User: The target is a cold-shock domain (CSD) protein from Mucoromycota, possibly just one domain of it: MTTSTSTTGPIRKLGHVKFFNSTKGYGFIIPTEPLVETIIGQPSIEVFVHHSAILGGGFKSLAEGEMVEYDLIQGPKGMQAANVSGPEGKPVRGDPNAHRPYHHYRYQRYI

The starting design is a nanobody: DVQLQASGGGSVQAGGSLRLSCVASQNMKPTAFRGWYRQVPGSQRERVALINSVGSFIAGSVEGRFTISRDNAKNSIYLQMNNLKPEDSAVYYCRAAFEGAYWGQGTQVTVSS

Folding the sequences together gives this model.
Amino acid sequence: MTTSTSTTGPIRKLGHVKFFNSTKGYGFIIPTEPLVETIIGQPSIEVFVHHSAILGGGFKSLAEGEMVEYDLIQGPKGMQAANVSGPEGKPVRGDPNAHRPYHHYRYQRYI
Amino acid sequence: DVQLQASGGGSVQAGGSLRLSCVASQNMKPTAFRGWYRQVPGSQRERVALINSVGSFIAGSVEGRFTISRDNAKNSIYLQMNNLKPEDSAVYYCRAAFEGAYWGQGTQVTVSS
Repeated sequence: MTTSTSTTGPIRKLGHVKFFNSTKGYGFIIPTEPLVETIIGQPSIEVFVHHSAILGGGFKSLAEGEMVEYDLIQGPKGMQAANVSGPEGKPVRGDPNAHRPYHHYRYQRYI
Repeated sequence: DVQLQASGGGSVQAGGSLRLSCVASQNMKPTAFRGWYRQVPGSQRERVALINSVGSFIAGSVEGRFTISRDNAKNSIYLQMNNLKPEDSAVYYCRAAFEGAYWGQGTQVTVSS
């Protein structure tokens, strides 16, 4: 049985996490399919991901290289990910070292 | 630019097995994904399997029958295709993404019933 998201929702994109800084709360995703034609000498467009876009509960993080599924949206500063999950709607893998709430607040004070 | 060479296609009867190989011309970052797509003429390319140093993805339609693996020493990935069905017939393409889109040459897989 197909889900209602397959008939009315945005097309989901798949990618892998280039990096995610759990202290700063953001990172970038490299899409599996190109967003625009490849330009020699220029990298593919990377997709910005903020921790608030990650589906699920608890402290939101992503691990480098982790496969993710997301909605591609146009944000104020360029292409951005929303509703980020693991492939096929599974929970994200996350960074096990990101479970440090105290370090999260201290990093913000350093910037 | 990275060059990709796919091989290992061929004709088999339903229930048979094939192993596809894809070699890259140079080393790639371990976290960059590589994988396989397939295409039947007149259709869009379908994602089959992806792998990097962190994990792998297998499409639901081939889960339990296909396995993806990698060998960094040979700059290669492999797709082991078991219990092949006629609907698996397609041109299989190797792909890598690392700050760019890289496609491999296609290799034909034909499964006869």

How does it sit?

Model: Every structure and outcome here is a computed prediction, not a measurement. Numbering runs sequentially along each chain, without an antibody scheme.

In CDR1, Thr31's backbone hydrogen-bonds to target His16, and Phe33 rests against target His16, Thr32 and Met67. In CDR2, Leu50 also meets Met67, Asn52 bonds to the target's Gly65 backbone, and Val54 lies against target Gly65 and Arg93. Framework Tyr37 and Arg47 engage target Glu33. In CDR3, Arg95 bonds to the target's Thr32 backbone, while Glu99 and Gly100 reach target Ser44.

User: Call the best design so far the parent. What does T31F+G55Q+G100R do?

Model: Predicted affinity rises, and this mutant becomes the parent. Phe31 trades threonine's backbone bond for a ring lying against target His16, Glu64 and Gly65. Gln55 bonds to the target's Met67 backbone and leans on Met67 and Arg93, where glycine had no lasting contact. Arg100 loses the bond to target Ser44. The pose shifts, with binder Arg95 now salt-bridging target Glu33. The added contacts plausibly help, but no edit is isolated.

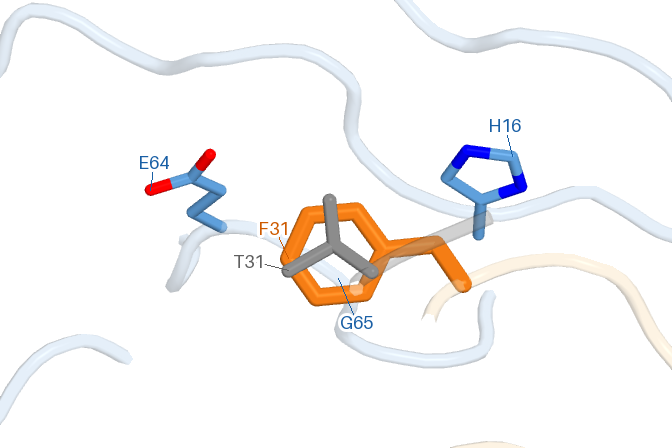
T31F beside target His16, Glu64 and Gly65, with the old side chain gray, the new one orange and target residues blue. Dashes in these pictures mark polar contacts in a single prediction; some don't hold up in repeat predictions, and the text doesn't count them.

User: What about N52V+S56R+R95I?

Model: It scores far below the parent and has no reliable placement. Valine cannot make Asn52's side-chain bond to the target's Gly65 backbone, and isoleucine cannot keep Arg95's salt bridge to target Glu33. Ser56 only grazes the target, so the lost polar links are the likelier cause.

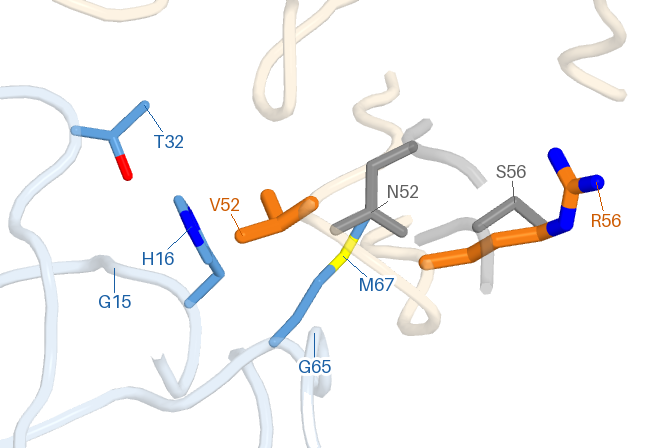
N52V and S56R, laid onto the parent's pose, with target Gly15, His16, Thr32, Gly65 and Met67.

User: And V54L+I58L+A59V?

Model: Predicted affinity falls sharply, and the pose is uncertain. The parent's Val54 sits against target Gly65, where a longer leucine may not fit. Ile58 and Ala59 merely brush target Lys90 and Glu88. The contacts say little about why such mild edits cost so much.

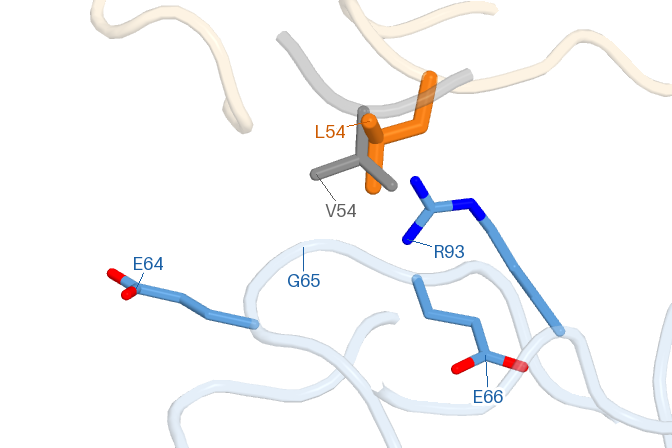
V54L with target Glu64, Gly65, Glu66 and Arg93.

User: How does L50M+S56A+F57L fare?

Model: This mutant scores well below the parent, without a dependable pose. In the parent, Leu50 touches target Leu14 and Met67, and Phe57 covers target Pro87 and Glu88. Flexible methionine may suit the hydrophobic patch less well than branched leucine, though the other edits could contribute.

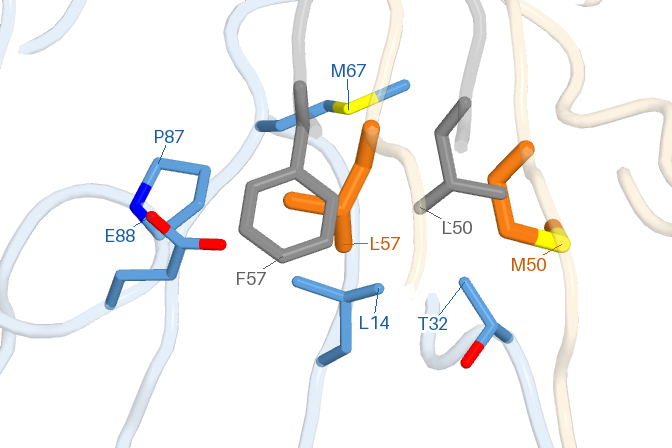
F57L and L50M with target Leu14, Thr32, Met67, Pro87 and Glu88.

User: What happens with F31Y+L50I+R95Y?

Model: Predicted affinity decreases greatly, and no placement is trustworthy. The edits add a hydroxyl to the ring beside target His16, move the branch point beside Leu14 and Met67, and remove the charge facing Glu33. Any of these could be responsible.

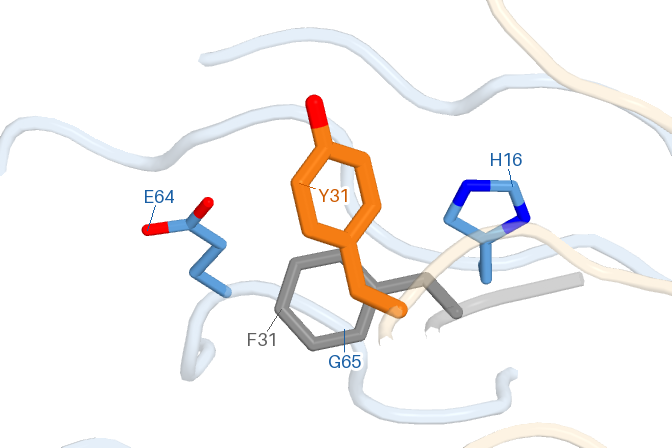
F31Y with target His16, Glu64 and Gly65.

User: And F31L+N52L+A59V?

Model: It scores far below the parent, with its position unresolved. Leu31 lacks the flat ring that lies against target His16, and Leu52 has no amide to bond with the target's Gly65 backbone. Hydrophobic bulk seems a poor substitute for these specific fits, although Val59 may share the blame.

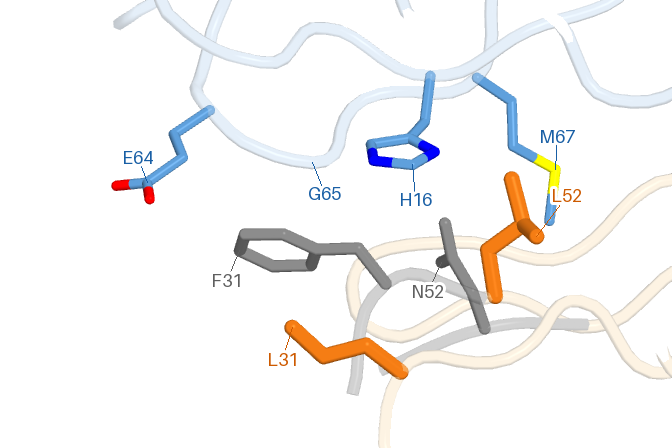
F31L and N52L, laid onto the parent's pose, with target His16, Glu64, Gly65 and Met67.

User: What does A97M+E99G+A101S do in CDR3?

Model: Predicted affinity increases, making this the new parent. Where Ala97 just grazes target Thr32, the longer Met97 lies against both Thr32 and Leu14. Ser101 adds a hydrogen bond to target Glu33 that alanine's methyl cannot offer. Glu99 has had no lasting contact since the pose shifted, and Gly99 skims target Thr32 and Pro34. Removing an acid near Glu33 may also help, but the credit stays shared.

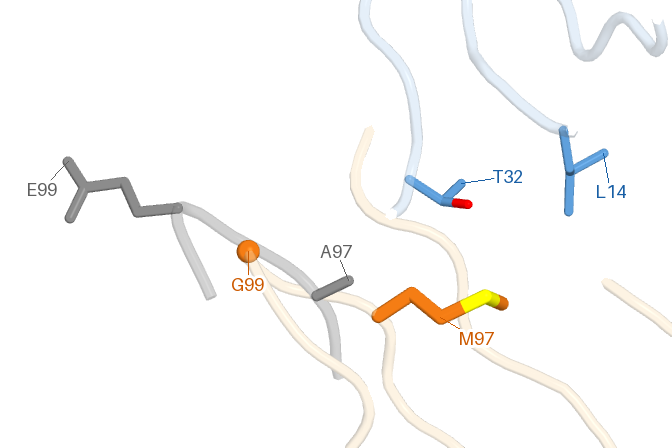
E99G and A97M with target Leu14 and Thr32.

User: How about F31I+I58E+A59Y?

Model: Predicted affinity falls steeply, and the pose is unreliable. Ile31 gives up the ring against target His16, Glu64 and Gly65. At the fringe, Glu58 brings an acid near target Glu88 as well as Lys90, and Tyr59 adds considerable bulk. Their effects cannot be separated.

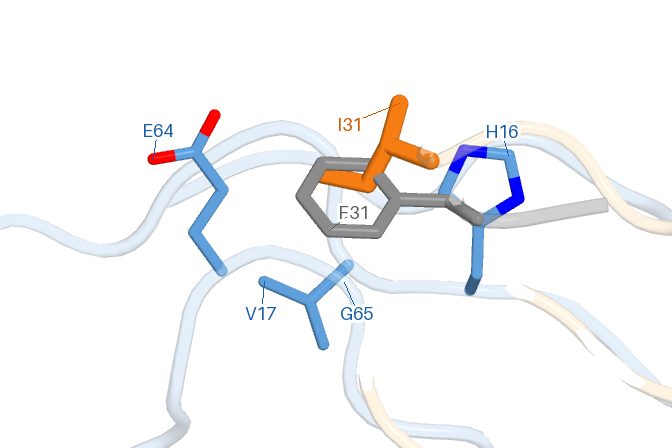
F31I with target His16, Val17, Glu64 and Gly65.

User: And F57W+A59H+R95I?

Model: The mutant scores below the parent. Trp57 keeps phenylalanine's contacts with target Pro87, Glu88 and Lys90 and adds a bond to Pro87's backbone. His59 makes no lasting contact, and Ile95 loses the salt bridge to target Glu33. That loss may outweigh the gains, which include new contacts from binder Phe98 and Arg100. The pose survives, so docking does not strictly require Arg95.

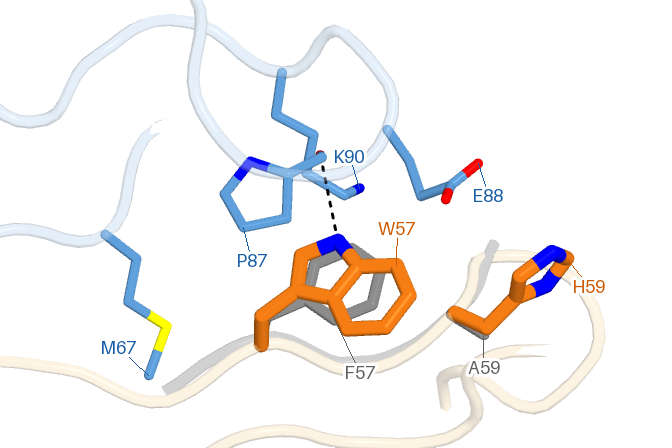
F57W and A59H with target Met67, Pro87, Glu88 and Lys90.

User: What about Q55F+S101K?

Model: There is a large decrease in predicted affinity, with no convincing pose. Phenylalanine cannot reproduce Gln55's bond to the target's Met67 backbone. Lysine could in principle pair with target Glu33, but may be too long for the place where Ser101 bonds to it.

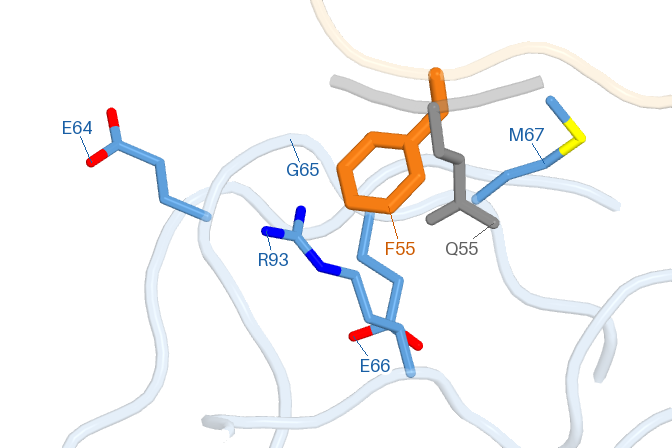
Q55F with target Glu64, Gly65, Glu66, Met67 and Arg93.

User: How does F33N+S101D compare?

Model: It scores far below the parent and cannot be placed reliably. The parent's Phe33 covers target Leu14, Gly15, His16, Thr32 and Met67, a largely nonpolar surface that probably suits asparagine poorly. Asp101 also replaces a hydrogen-bond donor with a charge likely to repel target Glu33.

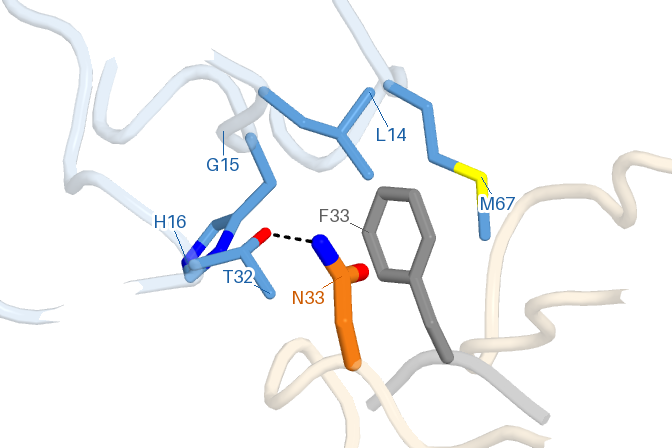
F33N with target Leu14, Gly15, His16, Thr32 and Met67.

User: And F33S+L50P+V54F?

Model: Predicted affinity falls a long way, and the binder adopts a different pose. Ser33 and Pro50 leave target Leu14 and Met67, with serine moving to target Glu33 and Pro34, and proline to Thr32 and Glu33. Phe54 loses valine's contacts with target Gly65 and Arg93. Stripping away the central hydrophobic side chains probably undoes the original fit.

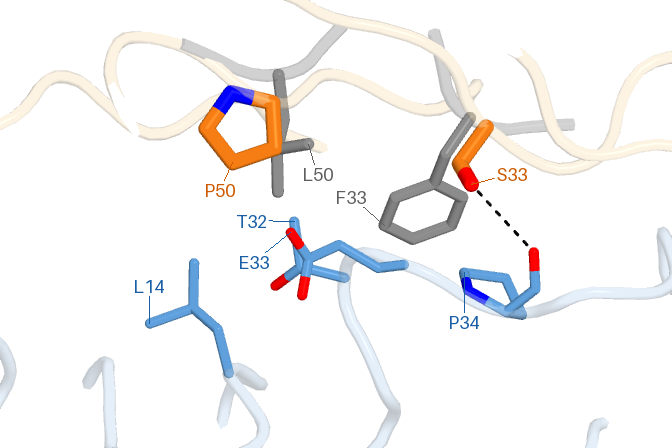
F33S and L50P, with the parent laid onto the new pose, beside target Leu14, Thr32, Glu33 and Pro34.

User: What does F33I+F57A do?

Model: It scores above the parent and takes its place. Ile33 keeps target Leu14, Gly15 and Met67 while releasing His16 and Thr32. Ala57 retains only target Pro87. Binder Arg47 gains a salt bridge to target Glu88 and Val54 reaches Glu66, though backbone bonds to target Arg93 and Glu88 disappear. Smaller side chains may let the surfaces settle better, and binder position 33 evidently needs no ring.

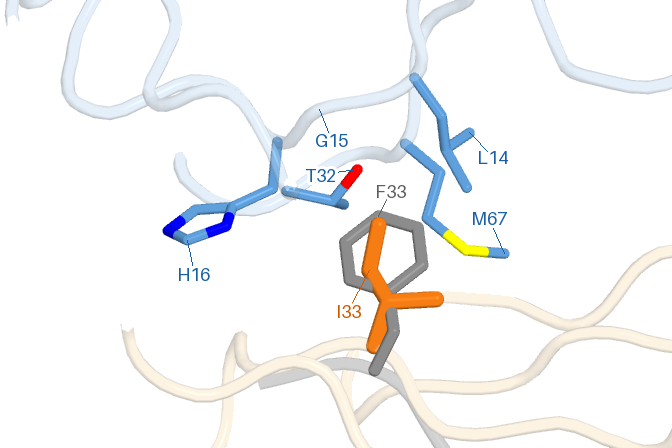
F33I with target Leu14, Gly15, His16, Thr32 and Met67.

User: And S53D+I58Y?

Model: Predicted affinity is about unchanged, so the parent stays. Neither serine nor aspartate at 53 holds on to the target, and Tyr58 only brushes target Glu88, as isoleucine does. Binder Gln55 picks up target Arg93 without evident benefit.

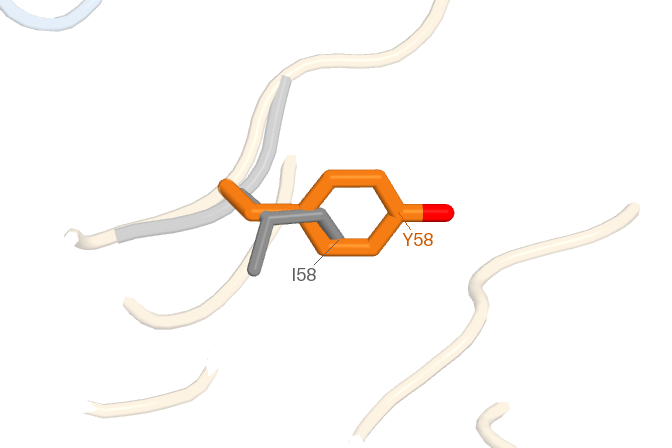
I58Y, with no target residue close enough to draw.

User: What about F31V+S56H+M97I?

Model: Predicted affinity decreases. Val31 keeps target His16 and Gly65 but loses Glu64, while Ile97 keeps target Thr32 but loses Leu14. His56, like serine, just skims target Met67. The bond from binder Ser101 to target Glu33 also goes. The shorter side chains at 31 and 97 appear to lack the reach.

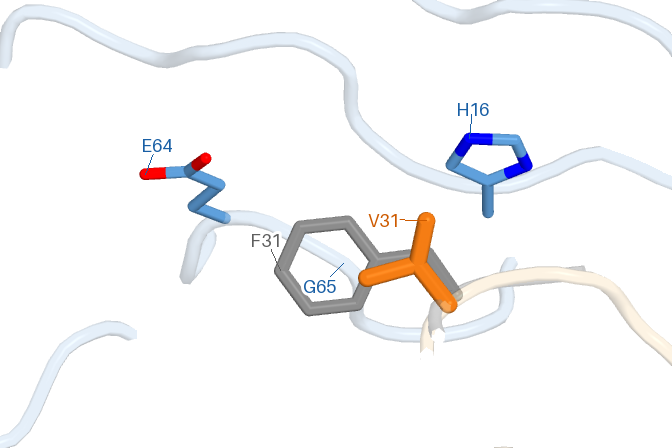
F31V with target His16, Glu64 and Gly65.

User: How does F31G+I58L fare?

Model: It scores far below the parent. Gly31 loses all of the ring's contacts with target His16, Glu64 and Gly65, and binder Ser101 no longer bonds to target Glu33. Leu58 grazes target Glu88 as before, so the missing ring is the likelier cause.

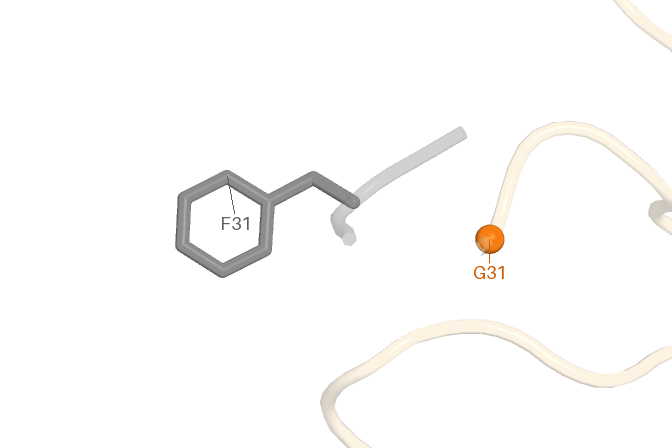
F31G, with the parent laid onto the new pose and no target residue close enough to draw.

User: And K29D+P30S+F98N?

Model: This mutant scores about level with the parent, which is kept. None of these positions has lasting target contact before or after, which probably explains why even a charge reversal matters so little.

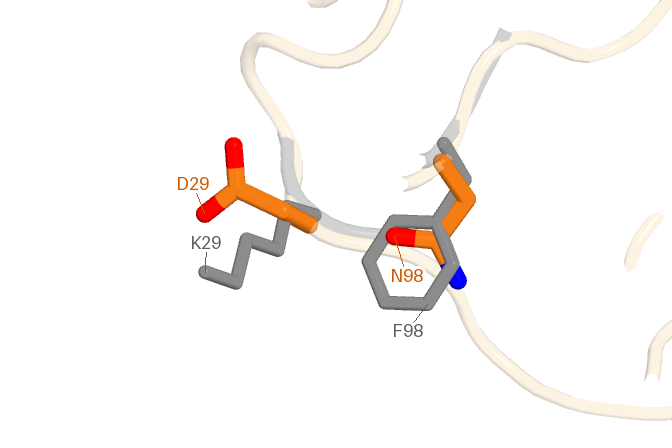
F98N and K29D, with no target residue close enough to draw.

User: What happens with I51F+S56G+S101K?

Model: Predicted affinity falls heavily, leaving no credible pose. Ile51 and Ser56 hardly meet target Met67, but a bulky ring and a flexible glycine could reshape CDR2. Lys101 again replaces the serine that bonds to target Glu33. Both mutants carrying it fare badly, though neither isolates it.

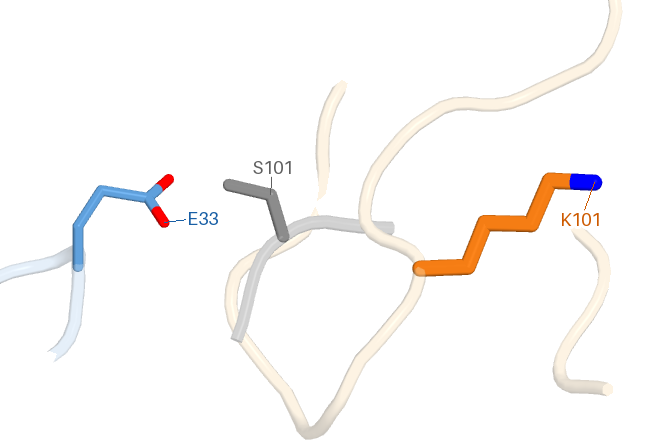
S101K, laid onto the parent's pose, with target Glu33.

User: And P30S+I58Y+F98N?

Model: Predicted affinity holds about steady, and the parent remains. Positions 30 and 98 still make no lasting contact, and Tyr58 keeps only a glancing touch on target Glu88. These edits seem too peripheral to matter.

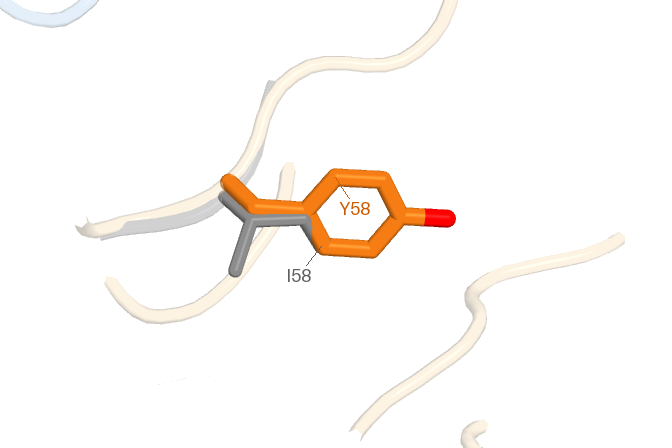
I58Y, with no target residue near enough to be shown.

User: Which design is best overall?

Model: The one carrying T31F+F33I+G55Q+F57A+A97M+E99G+G100R+A101S. It scores far above the starting design, with a confidently predicted interface.

Its sequence is: DVQLQASGGGSVQAGGSLRLSCVASQNMKPFAIRGWYRQVPGSQRERVALINSVQSAIAGSVEGRFTISRDNAKNSIYLQMNNLKPEDSAVYYCRAMFGRSYWGQGTQVTVSS

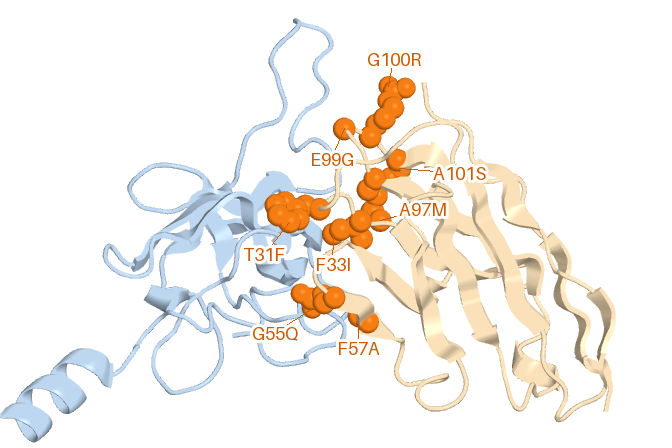
The whole final complex, with the target pale blue, the binder pale orange and side chains that differ from the start as orange spheres.

User: What does this target want from a binder?

Model: The predictions favor hydrophobic cover for target Leu14 and Met67, supplied by binder Ile33 and Leu50, with Met97 reaching Leu14 and Thr32. Beside that, they favor phenylalanine at 31 against target His16, Glu64 and Gly65, and a compact Val54 against Gly65, Glu66 and Arg93. A small Ala57 suffices at target Pro87.

Polar partners surround this core. The amides of binder Asn52 and Gln55 bond to the target backbone at Gly65 and Met67, and Arg95 and Ser101 engage target Glu33. In the framework, Arg47 pairs with target Glu69 and Glu88, and Glu63 with target Lys90. Binder positions 29, 30, 53 and 98 look tolerant.

The predictions argue against small polar residues at binder position 33, losing the ring at 31, replacing the amides or Arg95 with hydrophobic groups, enlarging Val54, and putting a charge at 101. Because every mutant combines edits, each of these preferences is an inference.